Nanobody mutations against a Marsarchaeota DNA repair methyltransferase

The surface covered by this nanobody was a patch of helices and neighbouring loops, with both hydrophobic and polar side chains, on the methylated-DNA--[protein]-cysteine S-methyltransferase of Candidatus Marsarchaeota group 2. Every structure and binding outcome here was computed, and nothing was measured.

The target sequence was: MVGKTYTEYYSSPIGYYQIVCDDFAVLSVKKVWGEGDSEPNDLARKCACELSEYFGGGRREFSVPVRFDVGTPFQRAVWSTLTKIPCAQTWSYKQVANSLGVKCYRAVGSACGKNPLEIIVPCHRVVDSRGLGGYSAGLDAKVYLLRLEADAVKALLKKV

The starting nanobody was: QVQLVETGGGSVQAGDSLTLSCAASERIENLFSIGWYRQVPGKEREPVAALYLVLDVINYADSVEGRFTISRDNAKNTMYLRMSSLKPEDTAVYYCAAIVLTRGGRLYKYWGQGTQVTVSS

Backbone model:
């Protein structure tokens, strides 16, 4: 892939997220330790806006186009399967593997940890049978995201 | 589509205990929430207890907290409500309810048929 990428940072309640896009798709969303230099395009700004809406509890699905420019075919299949997990719900690693028709639960877990598009590809919604499992941005971030999503849906139920 | 079947209702004396069961046609761990409502004749259906499956958060109505306990058995796709220290005011039809959120963001609420609990003084 040859082409210019654009970078934007979003300051969330749990730290900065770095957004990397090209002209056509969001390529990376990752929690980072601090704000770096930014050179956003319109897509990067839109992604930051959608993240702002998500953290405010008003967005449960993302509309920005994404593309996997990294990962093995197996990893990309895992990431695509994760998008089937609804907001405020979880699947076990076994459920993800079963959806793929495979039995390699550890390989599924490893693929989740290499997710290039945090939040948009919802690896935080994958849990171990005994607990929360792991998360690349740390368990505090995982708990925050899961609680945020649950609280947002609870608020919808009160309006109904 | 989630189907819910309540069992365990009946007549008891004040101070007794009773356990309700709700069998679900879907895995409970895949739901957003599952819980209990009750309805006294002439009144609106009110929430009693709810289990939110993400992070296993449990909420109870103030009137039952400390007396009622919600639990689940994932292997049996069954939720329970253990009711202790029952009072005549707990007399009602008890309904199991489940909430599912789809990828499109739509909420679906499913109800069971209800089971009668009668508490005599």
């Amino acid at each position: 892939m040859v082409g210019k990428t654009y970078t934007e940072y979003y300051s969330s309640p749990i730290g900065y997220y770095q957004i990397v896009c090209d002209d056509f798709a969001v390529l990376s969303v990752k929690k980072v330790w601090g704000e770096g230099d930014s050179e956003p395009n319109d897509l990067a700004r839109k992604c930051a806006c959608e993240l702002s809406e998500y953290f405010g509890g008003g967005r449960r699905e993302f509309s920005v186009p994404v593309r996997f420019d990294v990962g093995t075919p197996f990893q990309r299949a895992v990431w695509s399967t994760l998008t089937k997990i609804p907001c405020a719900q979880t699947w076990s690693y076994k459920q993800v593997a079963n959806s793929l028709g495979v039995k390699c639960y550890r390989a599924v877990g490893s693929a989740c940890g290499k997710n290039p598009l945090e939040i948009i590809v919802p690896c935080h919604r994958v849990v171990d049978s005994r607990g929360l499992g792991g998360y690349s941005a740390g368990l505090d971030a995982k708990v925050y995201l899961l609680r945020l999503e649950a609280d947002a849906v609870k608020a919808l139920l009160k309006k109904v | 589509q989630v189907q819910l079947v309540e069992t365990g209702g009946g007549s008891v004396q004040a101070g007794d205990s009773l356990t309700l069961s709700c069998a679900a046609s879907e895995r409970i761990e895949n739901l957003f929430s599952i819980g209990w409502y009750r309805q006294v004749p002439g009144k609106e259906r009110e929430p009693v207890a709810a289990l939110y499956l993400v992070l296993d958060v449990i909420n109870y109505a103030d009137s039952v907290e400390g007396r009622f306990t919600i639990s689940r058995d994932n292997a049996k796709n069954t939720m329970y409500l253990r009711m202790s220290s029952l009072k005549p005011e707990d007399t009602a039809v008890y309904y199991c309810a489940a909430i599912v959120l789809t990828r499109g963001g739509r909420l679906y609420k499913y109800w069971g048929q209800g089971t009668q609990v009668t508490v005599s003084s």

Residues are numbered sequentially along each chain, not by an antibody scheme, and all mutations were in the binder.

Round 1 made G105E/L107F in CDR3. G105 had grazed target R60 and E61, while L107 rested against target L156 and L157. The pair was predicted to weaken binding greatly. The variant could not be placed reliably on the target, so its contacts were unknown. A rigid ring may have fitted poorly against the two helical leucines, but the glutamate could also have been responsible.

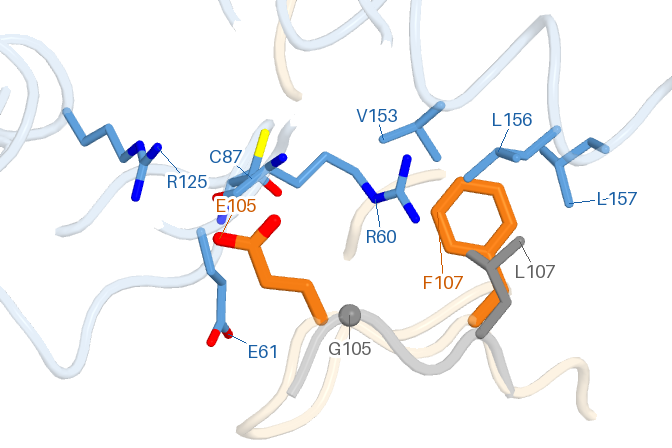
G105E/L107F is overlaid on the starting pose near target R60, E61, L156 and L157, with old side chains gray, new ones orange and target residues blue. Here and below, any dashes link polar atoms that lie close in one sampled model; the text counts only contacts that most of the models share.

Round 2 tried Y52M/L55V in CDR2, where Y52 lay against target K154 and L55 against target L146 and R147. This was predicted to impair binding severely, and no dependable pose emerged. Losing the ring and shortening the leucine may each have reduced packing along that target helix.

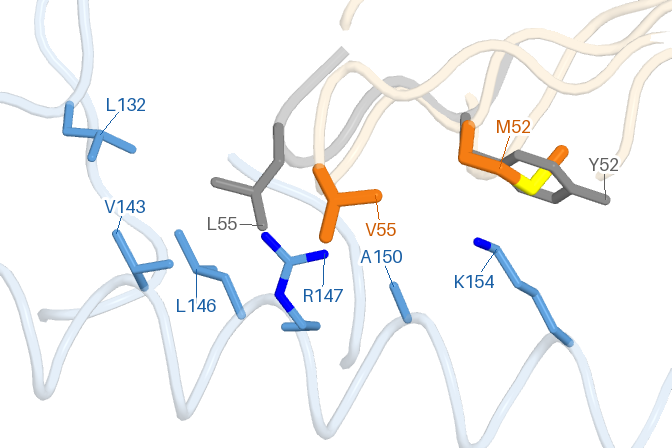
Y52M/L55V is overlaid on the starting pose beside target L146, R147 and K154.

Round 3 made a single CDR1 mutation, F32Y, at a ring nestled among target A88, A150 and V153. The added hydroxyl alone was predicted to weaken binding sharply. The model gave no trustworthy contacts, but such nonpolar surroundings probably offered a hydroxyl little room and no good hydrogen-bond partner.

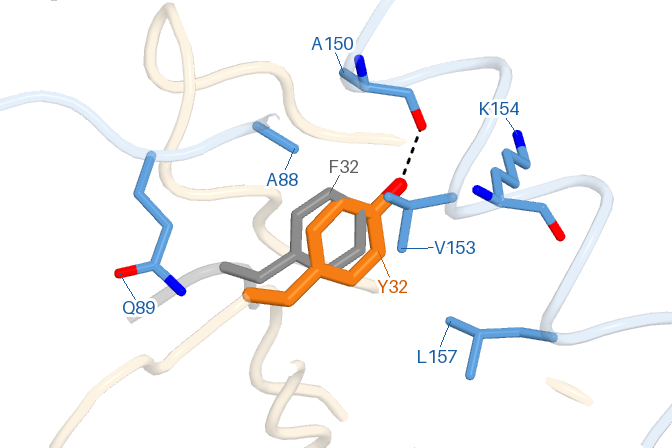
F32Y is shown among target A88, A150 and V153.

Round 4 combined Y52L/V54I. Y52 had leaned on target K154, and V54, also in CDR2, had contacted target A88, Q89 and L146. Together the mutations were predicted to impair binding greatly, leaving the nanobody's position uncertain. Leucine lacks the flat face that tyrosine can lay along a lysine, and isoleucine may have crowded its neighbours.

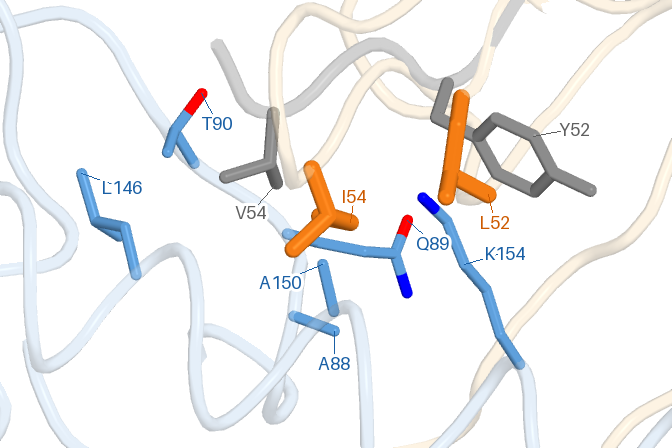
Y52L/V54I is overlaid on the starting pose near target A88, Q89, L146 and K154.

In round 5, F32M/G104R replaced the ring beside target A88, A150 and V153, along with a CDR3 glycine whose backbone hydrogen-bonded to target E61. The change was predicted to weaken binding heavily, and no convincing complex formed in the model. Flexible methionine may have filled the ring's space poorly, or arginine may have disfavoured a backbone shape open to glycine.

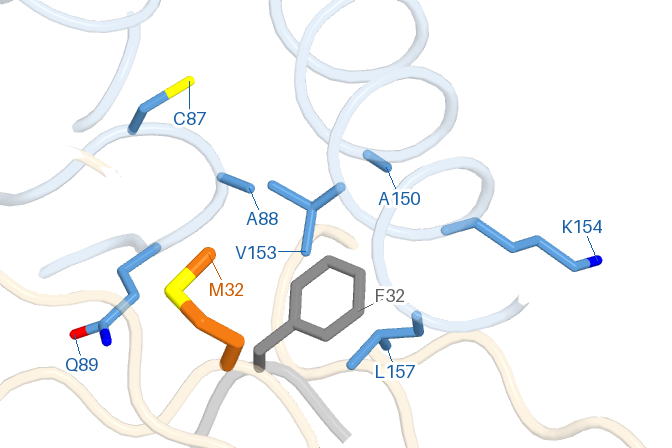
F32M is shown with target A88, A150 and V153.

Round 6 introduced E29D/Y52W. E29 in CDR1 had only brushed target T90, whereas Y52 was in close contact with target K154. These mutations were predicted to impair binding severely, with no reliable pose to inspect. The bulk of tryptophan seemed the likelier cause, although the shorter acid was not tested separately.

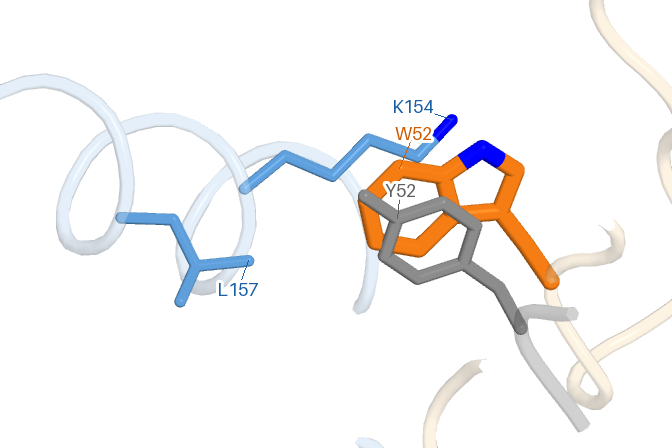
Y52W is shown beside target K154 and L157.

Round 7 made N30P/F32V in CDR1. N30 had hydrogen-bonded to target Q95, and F32 sat against target A88, A150 and V153. The pair was predicted to weaken binding greatly, and the new contacts could not be established. Proline lacks asparagine's amide and valine has less reach than phenylalanine, so either could have removed an anchor.

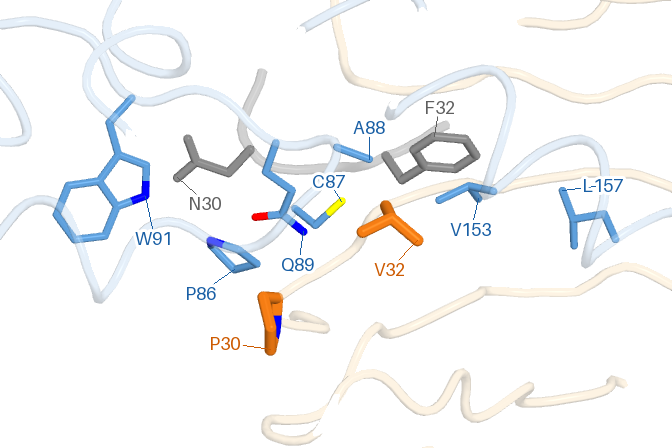
N30P/F32V is shown near target A88, Q89, W91 and V153.

Round 8 placed two rings in CDR3 with L101F/L107F. L101 had touched target C87 and made a backbone hydrogen bond to target Q89, while L107 met target L156 and L157. This was predicted to impair binding sharply, and the pose was unresolved. Both variants containing L107F had now fared badly, which suggested a preference for leucine there without isolating it.

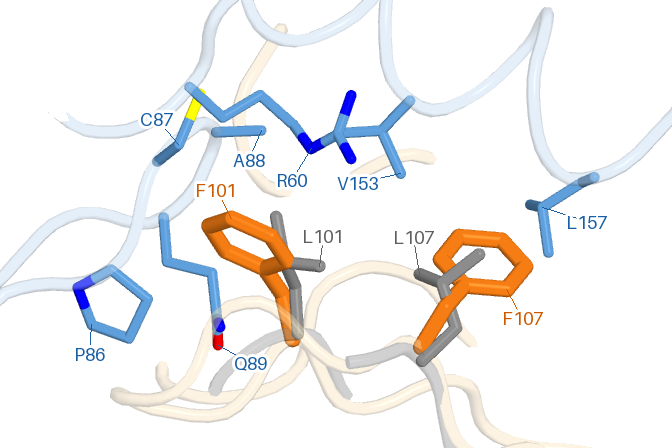
L101F/L107F is overlaid on the starting pose near target C87, Q89 and L157.

Round 9 tested L101P/R103P. L101 had engaged target C87 and Q89, and R103, further along CDR3, lay against target T83 and K84. The prolines were predicted to weaken binding greatly. No credible placement was found, perhaps because proline restricts loop shape and removes a backbone hydrogen-bond donor.

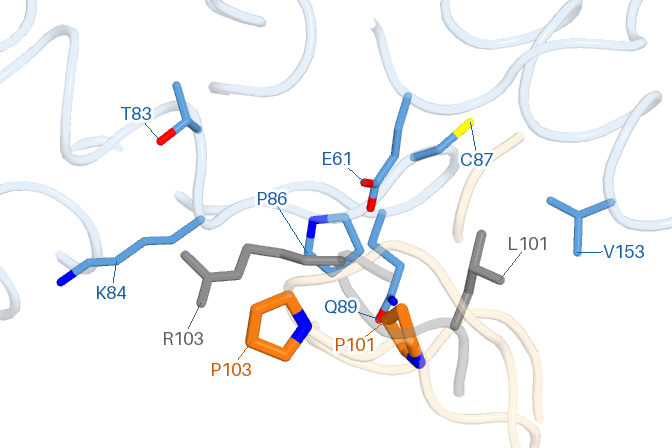
L101P/R103P is overlaid on the starting pose beside target T83, K84, C87 and Q89.

Round 10 made L55F alone, at the leucine resting on target L146 and R147. It was predicted to impair binding, though less severely than the earlier mutations. The pose was again uncertain, and the ring may have matched this helix less well than leucine did. The starting design remained the running best.

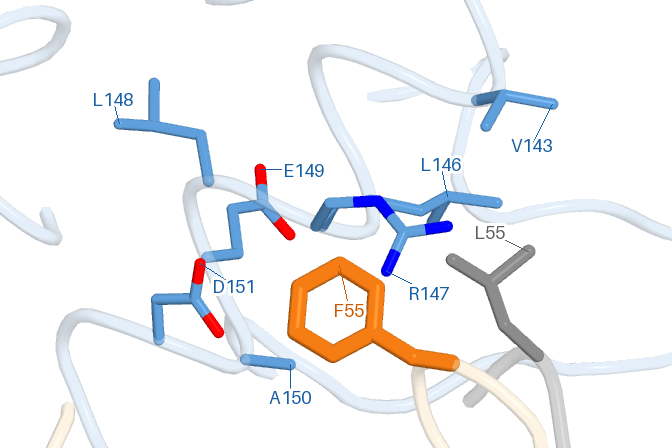
L55F is overlaid on the starting pose near target V143, L146 and R147.

Round 11 brought in L31I/V57E. L31 in CDR1 had only skimmed target Q89, as V57 in CDR2 had target K154. The pair was predicted to strengthen binding and became the running best. E57 formed salt bridges with target R147 and K154, despite the like charge of target D151 nearby, while I31 stayed marginal. Binder N30 traded its hydrogen bond to target Q95 for a backbone bond to target Q89, and binder L101 lost its contact with target C87. The new charge pairing was the likeliest reason for the gain, though a contribution from I31 could not be excluded.

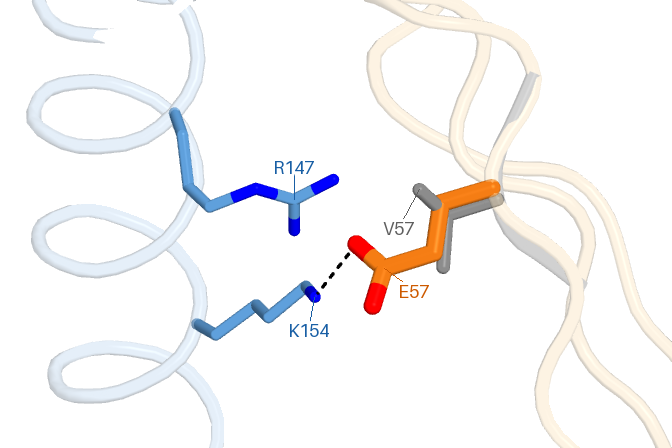
V57E is shown with target R147 and K154.

Round 12 added V100Y/G105D in CDR3. V100 had no consistent target contact, and G105 lightly touched target R60. This was predicted to improve binding, and both mutations were carried forward. D105 lay against target R60 and formed a salt bridge with it, while Y100 just reached target Q89. Binder F32 gained packing and a backbone hydrogen bond with that glutamine, binder N30 switched back to target Q95, and binder R103 left target K84. Either the salt bridge or the resettling of CDR1 could have helped. An acid at position 105 had also appeared in round 1, but that one was longer and came with L107F.

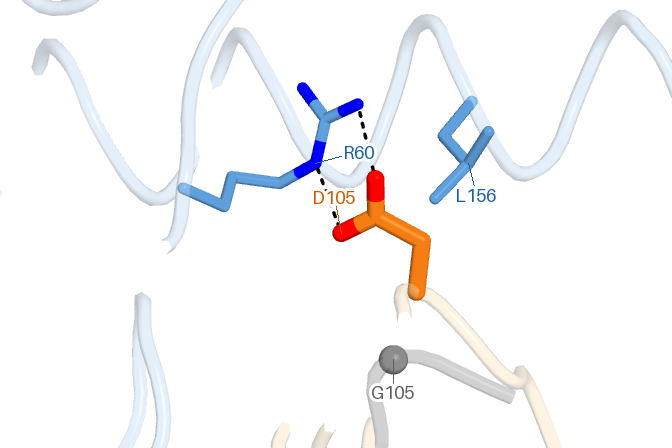
G105D is shown with target R60 and L156.

Round 13 tried V54I/E57I. In the running best, V54 contacted target A88, T90 and L146, and E57 bridged target R147 and K154. The mutations were predicted to weaken binding and were dropped. I54 kept the same neighbours, I57 rested on target R147, and binder N59 gained a hydrogen bond to target K154. These contacts apparently did not make up for the lost salt bridges, although extra bulk at position 54 may also have hurt.

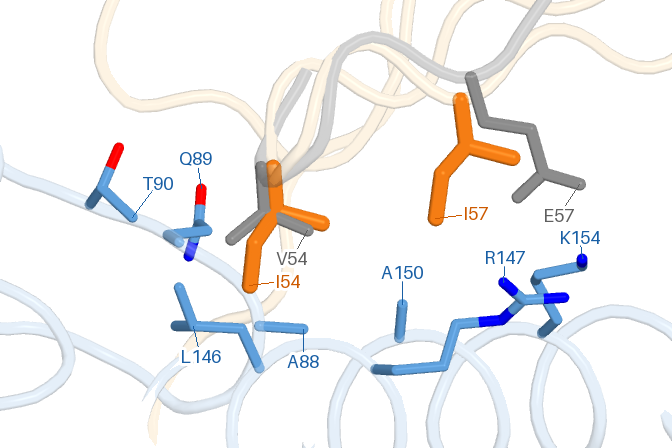
V54I/E57I is shown near target A88, T90, L146, R147 and K154.

Round 14 made V54S alone, replacing the valine set against target A88, T90 and L146. It was predicted to strengthen binding and joined the running best. Serine only grazed those residues and target A150, so the contacts did not explain the gain. A smaller, polar residue may have eased crowding where the target's loop met its helix.

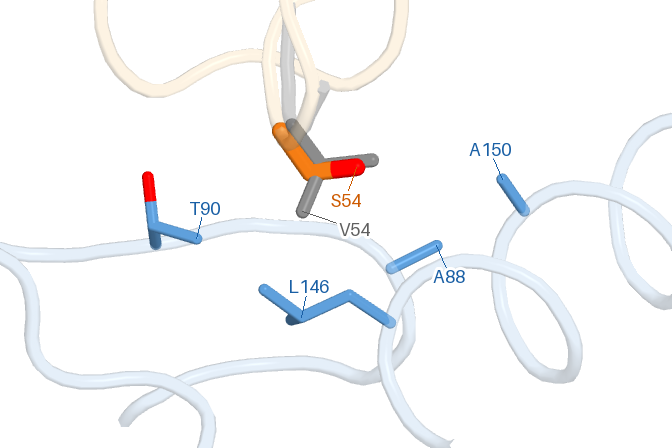
V54S is shown among target A88, T90, L146 and A150.

Round 15 restored two starting residues with S54V/E57V. S54 had been in light contact with target A88, T90, L146 and A150, and E57 had paired with target R147 and K154. The reversion was predicted to impair binding greatly and was not kept. V54 again pressed on target A88, T90 and L146, V57 scarcely reached target K154, and binder L101 gained contact with target V153. The loss probably reflected both undoing the serine's benefit and removing the salt bridges.

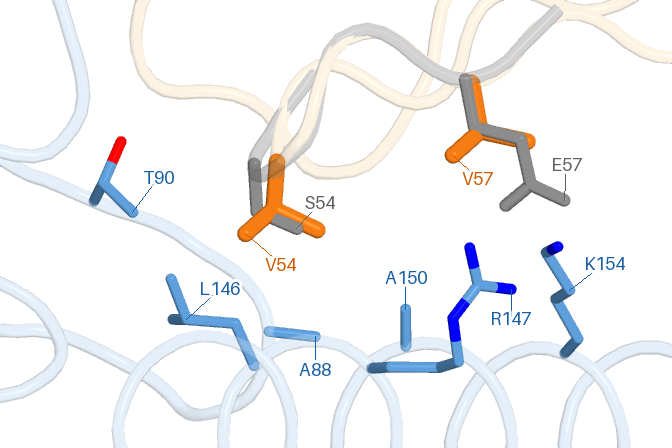
S54V/E57V is shown near target A88, T90, L146, R147 and K154.

The best design overall came from round 14 and carried L31I/V54S/V57E/V100Y/G105D. Together these mutations were predicted to improve binding greatly over the start, and the interface was modelled with confidence.

Its sequence was: QVQLVETGGGSVQAGDSLTLSCAASERIENIFSIGWYRQVPGKEREPVAALYLSLDEINYADSVEGRFTISRDNAKNTMYLRMSSLKPEDTAVYYCAAIYLTRGDRLYKYWGQGTQVTVSS

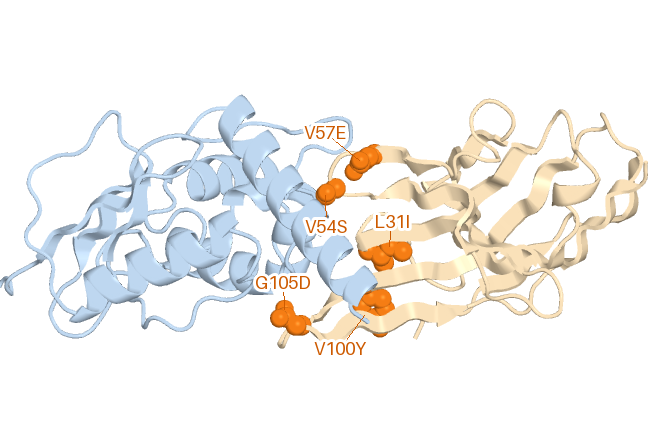
The whole final complex is shown with the target pale blue, the binder pale orange and the side chains that differ from the start as orange spheres.

The predictions favored a closely fitted hydrophobic centre. Binder F32 lay against target A88, Q89, A150, V153 and K154, Y52 against target K154, and L55 against target L146 and R147. Binder I99 and L107 covered target L157, with L107 also reaching target L156. Single mutations supported phenylalanine over tyrosine at 32 and leucine over phenylalanine at 55, while the case for keeping Y52 and L107 rested on paired changes. Around this centre, binder N30 hydrogen-bonded to target T90 and Q95, and the backbones of binder L101 and G104 bonded to target Q89 and E61, respectively.

At the edges, the predictions favored acids facing the target's basic residues: glutamate at 57 for target R147 and K154, and aspartate at 105 for target R60, though neither was tested alone. At 54 they preferred the smaller serine to valine. They argued against resizing the central aromatics and leucines or making position 57 hydrophobic and, on paired evidence only, against prolines in the contacting loops or arginine in place of G104.